The target is a DUF4399 domain-containing protein, with this sequence: MTRRLALTLSGALFGALLTLPAAAADRTKAPEGARVYIISPADGAVVSSPVTVLFGAEGIGVAPAGVDKPKTGHHHLIIDADVPPLDEPIPSDAHHRHFGGGQTQATIDLPPGKHRLFLMMGDMNHMPFDPPVMSQPITITVK

The starting design is a 78-residue minibinder: EERYRFLYFTAADGYFRAYDIWRYVEFYYRRAGLPVPPPPPPAPPNSPEFREFLRQLEEYGVRYREEGDRLFVRIRVQ

Here is the predicted structure of the unmutated complex.
Amino acid sequence: MTRRLALTLSGALFGALLTLPAAAADRTKAPEGARVYIISPADGAVVSSPVTVLFGAEGIGVAPAGVDKPKTGHHHLIIDADVPPLDEPIPSDAHHRHFGGGQTQATIDLPPGKHRLFLMMGDMNHMPFDPPVMSQPITITVK
Amino acid sequence: EERYRFLYFTAADGYFRAYDIWRYVEFYYRRAGLPVPPPPPPAPPNSPEFREFLRQLEEYGVRYREEGDRLFVRIRVQ
Repeated sequence: MTRRLALTLSGALFGALLTLPAAAADRTKAPEGARVYIISPADGAVVSSPVTVLFGAEGIGVAPAGVDKPKTGHHHLIIDADVPPLDEPIPSDAHHRHFGGGQTQATIDLPPGKHRLFLMMGDMNHMPFDPPVMSQPITITVK
Repeated sequence: EERYRFLYFTAADGYFRAYDIWRYVEFYYRRAGLPVPPPPPPAPPNSPEFREFLRQLEEYGVRYREEGDRLFVRIRVQ
């Protein structure tokens, strides 16, 4: 029997996989002792824009998004927003900045005023870990 | 009723590829029971392959707008 008939049968199996809802994929377990924190600026700091934010990580490796390595993630910086839904990819927008190159710092433009910042690690698929690996929030004032 | 997720990417925030955008589309489309577009080949930002992938996504109801080094993407989530 030719490969064409095998591809037809494979197409049915492939079609079944493609039609399944993206249900209940287990979230990546957080490495034991994993934590992140904002090294700078300090909570309560008064700064000028652009703002350089230094990201700290302990107990977890920093890798680019899409790298399939255990115990690694990449930083997301959350600006003036609450903890995102933990069962969805961390958003990427003006309030949720995605550092998928494995950066451990970023320089960002912020308008004048008070801003609340915190970090959250995403796994290779931009998903929060289980439990989430996120920093304490800081509040800064941008002149 | 249709609902959307709006994404925003910029080179200043670091690396993003067609595959990274596709991961967001894949997640929401699978959850919503919509046909999932095929994954792109590896393609760096601003490559012809990256732009072609964005155009193919429009056939799946994804919309995008480019402004300088910024990319705005609208993904159907319901």

Every structure and outcome here is a prediction, with no measured affinity behind it.

Our first step makes two changes in the binder's first helix, R23Q and R31Y, and the predicted effect is strongly negative. In the starting design, R23 hydrogen-bonds to the target's N125, and R31 forms a salt bridge with its E88. The variant has no reliable placement on the target. Losing the charge pair may contribute, but we cannot separate the changes. The starting design remains the template, the best design so far, on which we build.

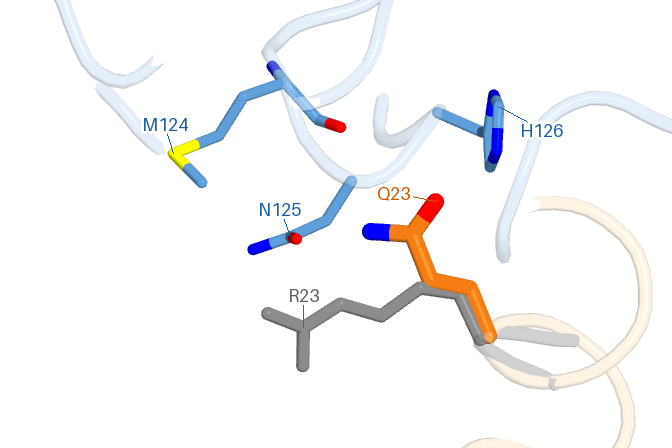
R23Q near target M124, N125 and H126, with the old side chain in gray, the new one in orange and target residues in blue. Each close-up shows one of several predicted models, with close polar atoms joined by dashes; a bond that most other predictions lack is treated as absent in the text.

Next comes D20A alone, a far poorer predicted binder. This helix aspartate rests against the target's H126, and with alanine the binding geometry becomes uncertain. A methyl group apparently cannot replace the reach or polarity of the carboxylate.

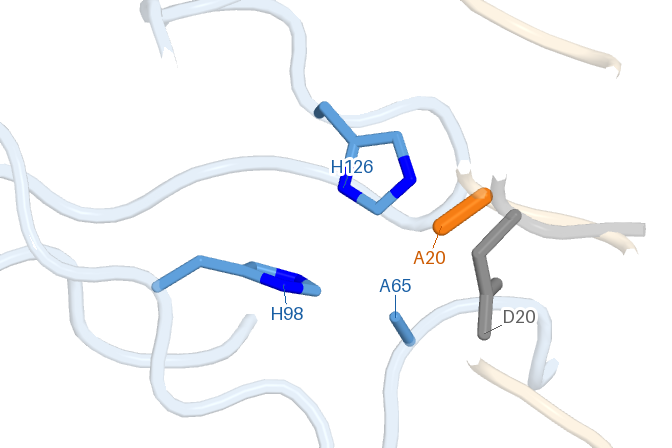
D20A, shown with target A65, H98 and H126.

Now we combine Y8E, D13E, Y15V and R31K, and predicted binding is about the same, so the template stays. In the binder's first strand, E8 keeps the backbone hydrogen bonds to target S92, though contact with target A94 goes. In the following loop, E13 preserves the salt bridge to target R97, while on the helix K31 preserves the one to target E88. Binder Y15 only grazes the target, and valine makes no lasting contact. The main interactions survive, which plausibly explains the tie.

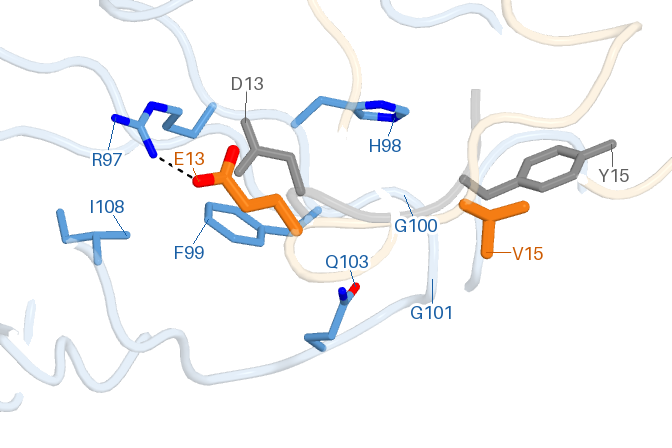
D13E and Y15V beside the target stretch from R97 to G101, with Q103 and I108.

Pairing F27H with R31K has a large negative predicted effect. The binder's F27 lies against target E88, P89 and M127, a partly nonpolar patch that should suit phenylalanine better than the smaller, more polar histidine. We have no trustworthy model of the new contacts. Since K31 keeps its salt bridge in the previous step, suspicion falls on F27H, although it is not tested alone.

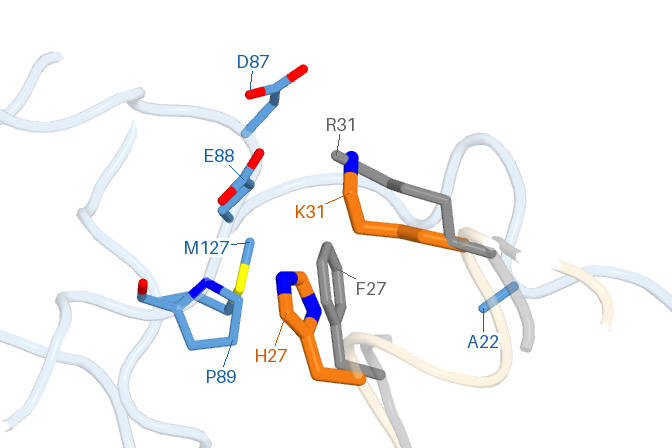
F27H and R31K, with target D87, E88, P89 and M127.

With R23A alone, we get a far better predicted binder. Alanine gives up the hydrogen bond to target N125 but still sits against that residue. Elsewhere, binder F9 gains contact with target H98, and binder R17 meets target G100 and hydrogen-bonds to its backbone. Perhaps removing a long, flexible side chain lets the binder settle more favorably, which would outweigh the lost bond. This variant becomes the template.

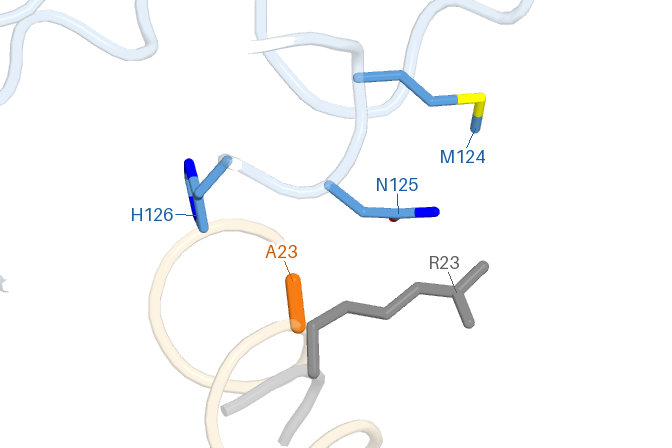
R23A facing target M124, N125 and H126.

On that template we try L7Q, T10Y, R17L and Y28M, and the predicted effect is strongly negative. Binder L7 and T10 only brush the target, but R17 hydrogen-bonds to the backbone of target A65 and G100, and Y28 to target E88. Leucine and methionine side chains cannot donate those bonds. That is a possible cause, but the variant cannot be placed with confidence, and any of the four changes could matter.

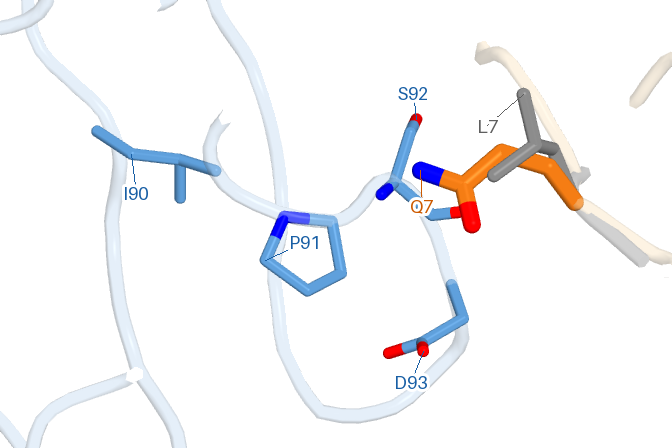
L7Q alongside target I90, P91, S92 and D93.

The combination of R17Q, A23H, Y28H and R31F gives a much poorer predicted binder. It shortens the side chain that reaches the target backbone from position 17, restores bulk beside target N125, and replaces two partners of target E88. No dependable complex emerges, so we cannot apportion the blame.

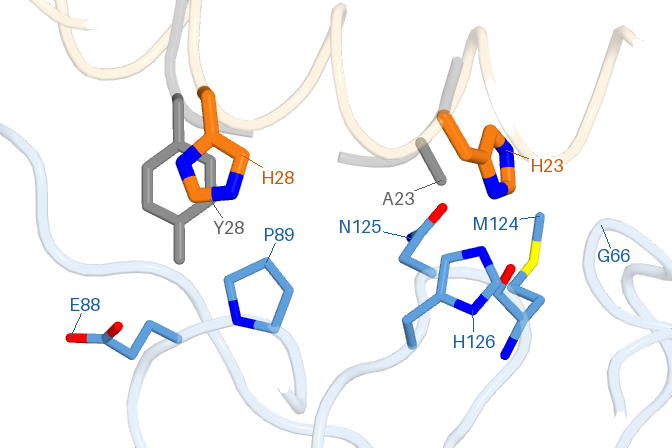
A23H and Y28H, with target E88, P89, N125 and H126 among their neighbors.

For the single change Y19L, the predicted effect is negative. The helix tyrosine touches target A65, G66 and M124 and hydrogen-bonds to target N125, whereas leucine holds no steady contact. The contacts that binder F9 and R17 gain with R23A also disappear. In this setting, leucine seems unable to make up for the ring and its hydroxyl.

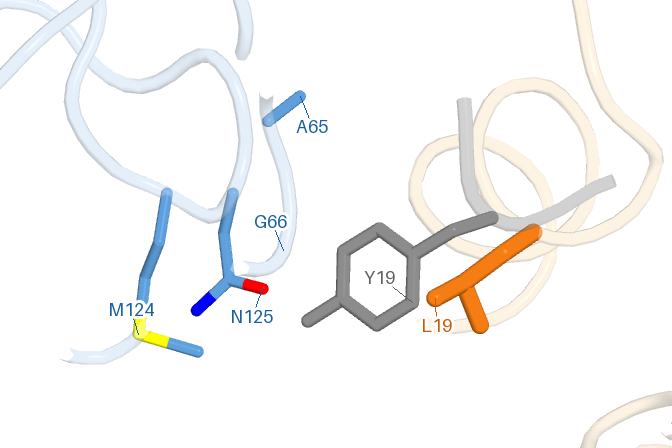
Y19L near target A65, G66, M124 and N125.

Our next step brings L7D, A12E, Y15T and D20L together, and the result is a far poorer predicted binder. The first three positions have little or no contact in the template. Binder D20, however, hydrogen-bonds to target H98 and engages target H126. The new arrangement is unresolved. Losing the aspartate is a reasonable suspect given D20A, though the added negative charges could also hurt.

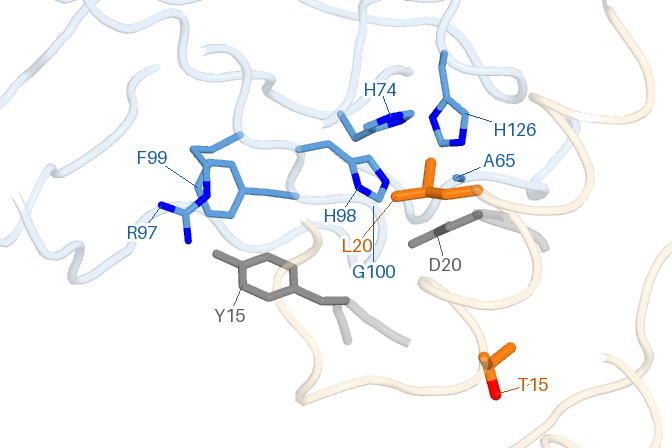
D20L and Y15T, with target A65, R97, H98, F99 and H126.

With F6D and D13E, the predicted effect is neutral. Binder D6 just reaches target S92. Binder position 13 trades a backbone hydrogen bond to target Q103 for a salt bridge with target R97 and contact with target I108. Meanwhile, binder F9 and R17 lose their packing against target H98 and G100, respectively. Gains and losses may cancel, and we keep the template.

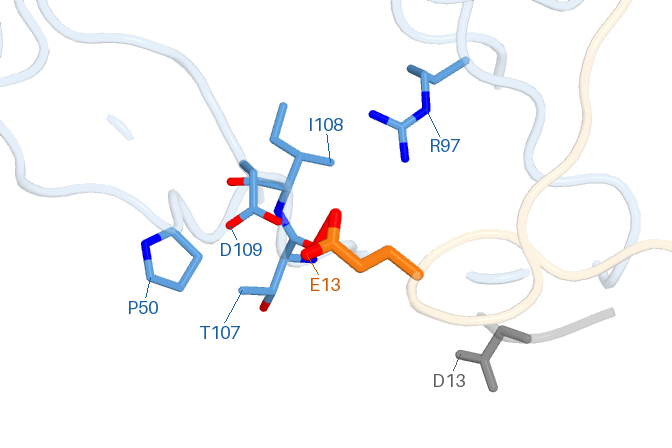
D13E, shown with target P50, R97, T107, I108 and D109.

What about D20T alone? Its predicted effect is strongly negative. Aspartate's contacts with target H98 and H126 give way to a complex too uncertain to read. Threonine can form hydrogen bonds, but it is uncharged and branches close to the backbone, so polarity alone appears insufficient here.

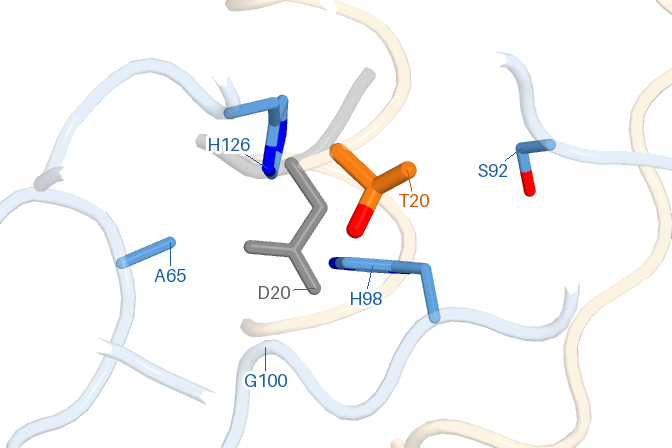
D20T among target A65, S92, H98, G100 and H126.

Y8E together with F16Y makes a better predicted binder. Binder E8 retains the backbone bonds to target S92 and contact with target D93, while losing tyrosine's interactions with target A94. Neither aromatic residue at binder position 16 contacts the target steadily. Some other interactions vanish, including the hydrogen bond from binder D20 to target H98. The contacts do not explain this gain, and neither change can claim it alone. Both join R23A in the template.

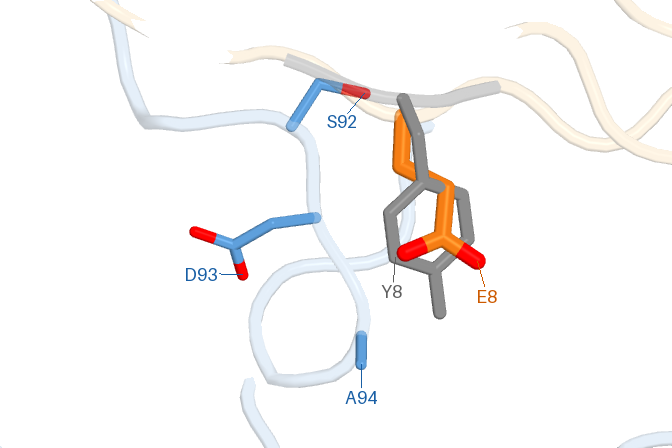
Y8E next to target S92, D93 and A94.

Then we try Y15S, R17V, D20T and Y28R, with a large negative predicted effect. Binder Y15 is marginal to the interface, but R17 bonds to the backbone of target A65, D20 meets target H98 and H126, and Y28 meets target E88 and P89. The variant's position is uncertain. D20T, already harmful alone, may be enough to account for this, so we learn little about its companions.

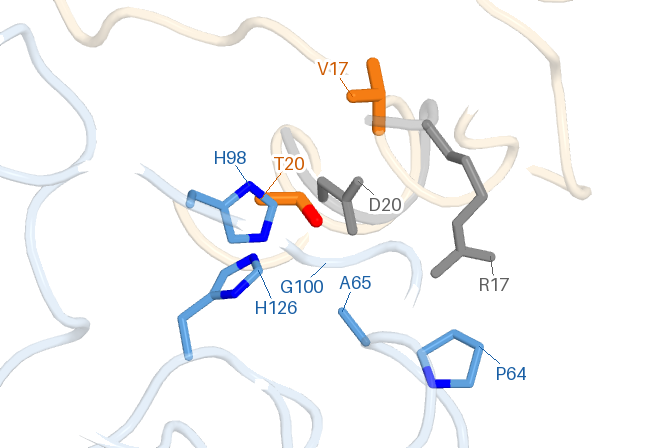
D20T and R17V, with target P64, A65, H98, G100 and H126.

D20M by itself yields a poorer predicted binder. Methionine lies against target H98, G100 and H126 and keeps the backbone hydrogen bond to H126. Binder D13 even gains contacts around target G100, G101 and Q103. But binder R17 loses its bond to target A65, and binder R31 its salt bridge to target E88. A flexible side chain seems to fit locally at a cost to the wider interface.

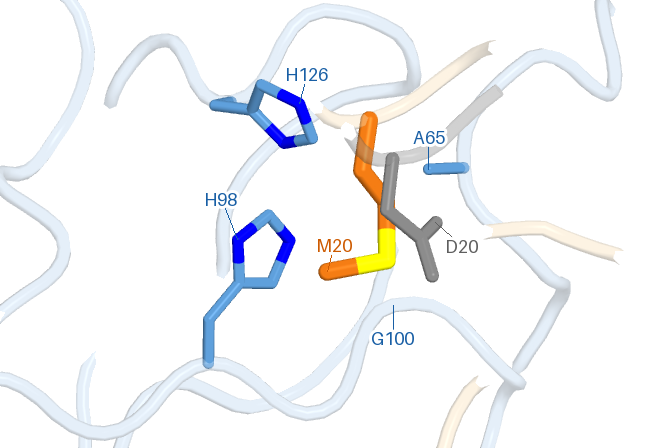
D20M beside target A65, H98, G100 and H126.

T10S leaves predicted binding essentially unchanged. Threonine and serine both make only glancing contact with target R97, so the methyl group at this strand position probably contributes little. The template keeps its threonine.

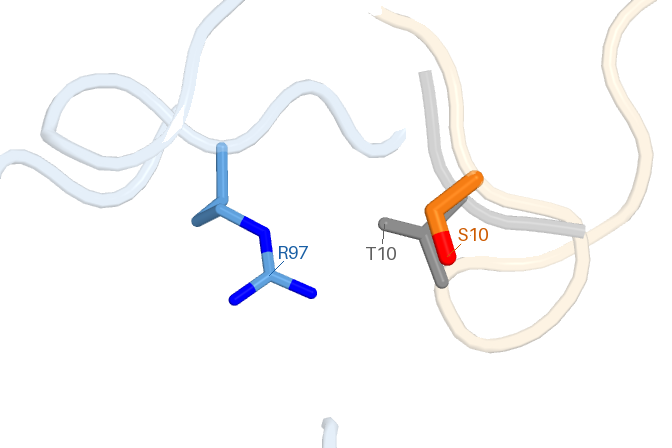
T10S, shown with target R97.

For R17P with A23R, the predicted effect is strongly negative. The restored arginine again hydrogen-bonds to target N125, but binder Y19 loses its own bond to that residue, and binder D20 loses its backbone bond to target H126. Proline drops the bond to target A65 and, lacking a backbone NH, may disturb the helix. Reversing the favorable R23A probably costs something too.

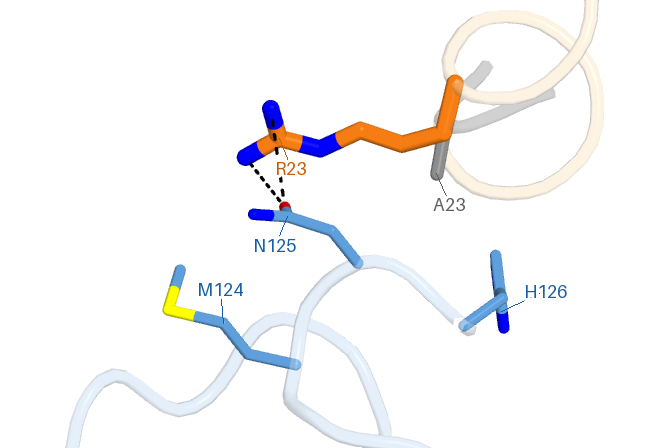
A23R opposite target M124, N125 and H126.

Now take F6D, D13E, Y19L and N46G together: the predicted effect is positive. Binder position 6 still only skims target S92, and loop positions 13 and 46 have no stable contact before or after. Binder L19 keeps contact with target G66 but gives up target A65 and N125. The whole binder shifts, bringing its L7, F9 and Y16 against target S92, H98 and P64, respectively. In exchange, its F9 leaves target S92, its R17 loses the bond to target A65, and its A23 stops packing against target N125.

Recall that on an earlier template Y19L is unfavorable, and F6D with D13E is neutral. The benefit may come from the shifted fit, but we cannot assign it to one change. All four enter the template.

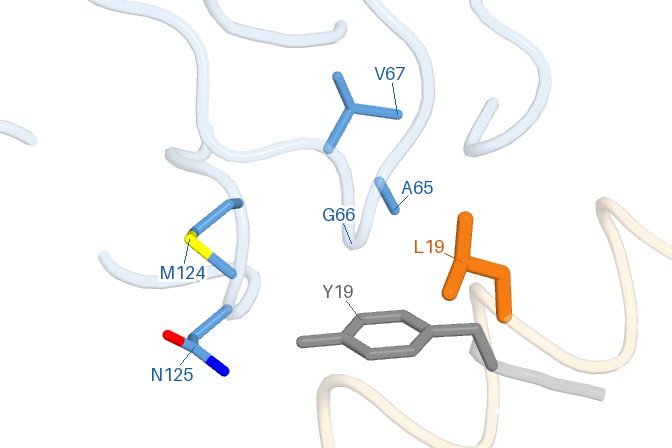
Y19L, with target A65, G66, V67, M124 and N125.

Making F9D on this template gives a poorer predicted binder. Phenylalanine rests against target H98, while aspartate finds no steady partner. Binder T10 picks up contacts with target H98 and G100, but binder D20 loses a hydrogen bond to target H126. Those new contacts apparently do not compensate for the ring, and F9 stays.

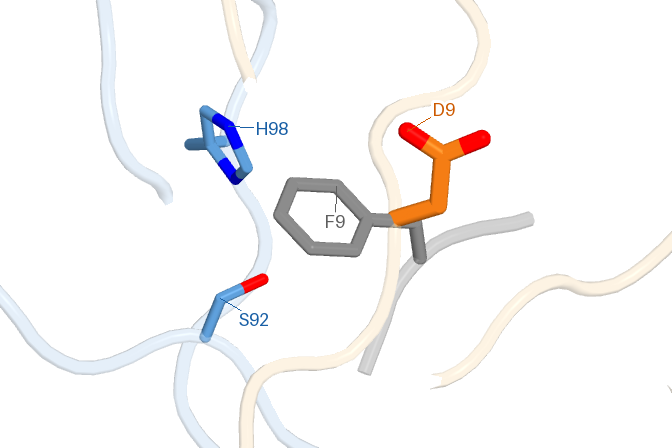
F9D near target S92 and H98.

The best design overall therefore carries F6D, Y8E, D13E, F16Y, Y19L, R23A and N46G. It is a far better predicted binder than the starting design, and its interface is modelled with confidence.

Here is its sequence: EERYRDLEFTAAEGYYRALDIWAYVEFYYRRAGLPVPPPPPPAPPGSPEFREFLRQLEEYGVRYREEGDRLFVRIRVQ

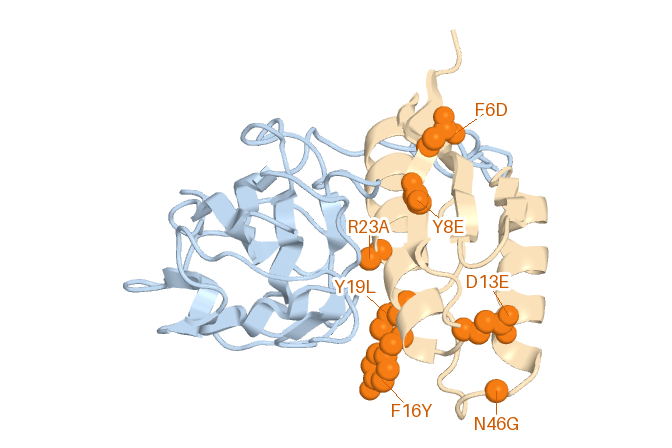
The whole final complex, with the target in pale blue, the binder in pale orange and side chains that differ from the start as orange spheres.

So what does this target want from a binder? The predictions favor a strand and a helix working together. On the strand, position 8 pairs its backbone with target S92, a job that either tyrosine or glutamate can do. Next to it, L7 lies against the same serine, and position 9 favors phenylalanine over aspartate against target H98.

On the helix, the clearest predicted preferences are aspartate at 20, hydrogen-bonding to target H98 and H126, and a small alanine at 23, beside target N125. The binder's aromatic Y24, F27 and Y28 gather around target P89, while its Y16 and L19 cover target P64 and G66 and its E26 bonds to target N125. Binder R5 and R31 reach target E88 and the backbone of target D87. These supporting roles rest mainly on modelled contacts, and leucine at 19 does well only in combination with other changes.

The predictions argue against alanine, threonine or methionine at binder position 20, arginine at 23 and aspartate at 9. They also suggest caution in replacing binder R17, F27 or Y28, or removing the positive charge at 31: every such variant is a far poorer predicted binder, although each carries other changes as well.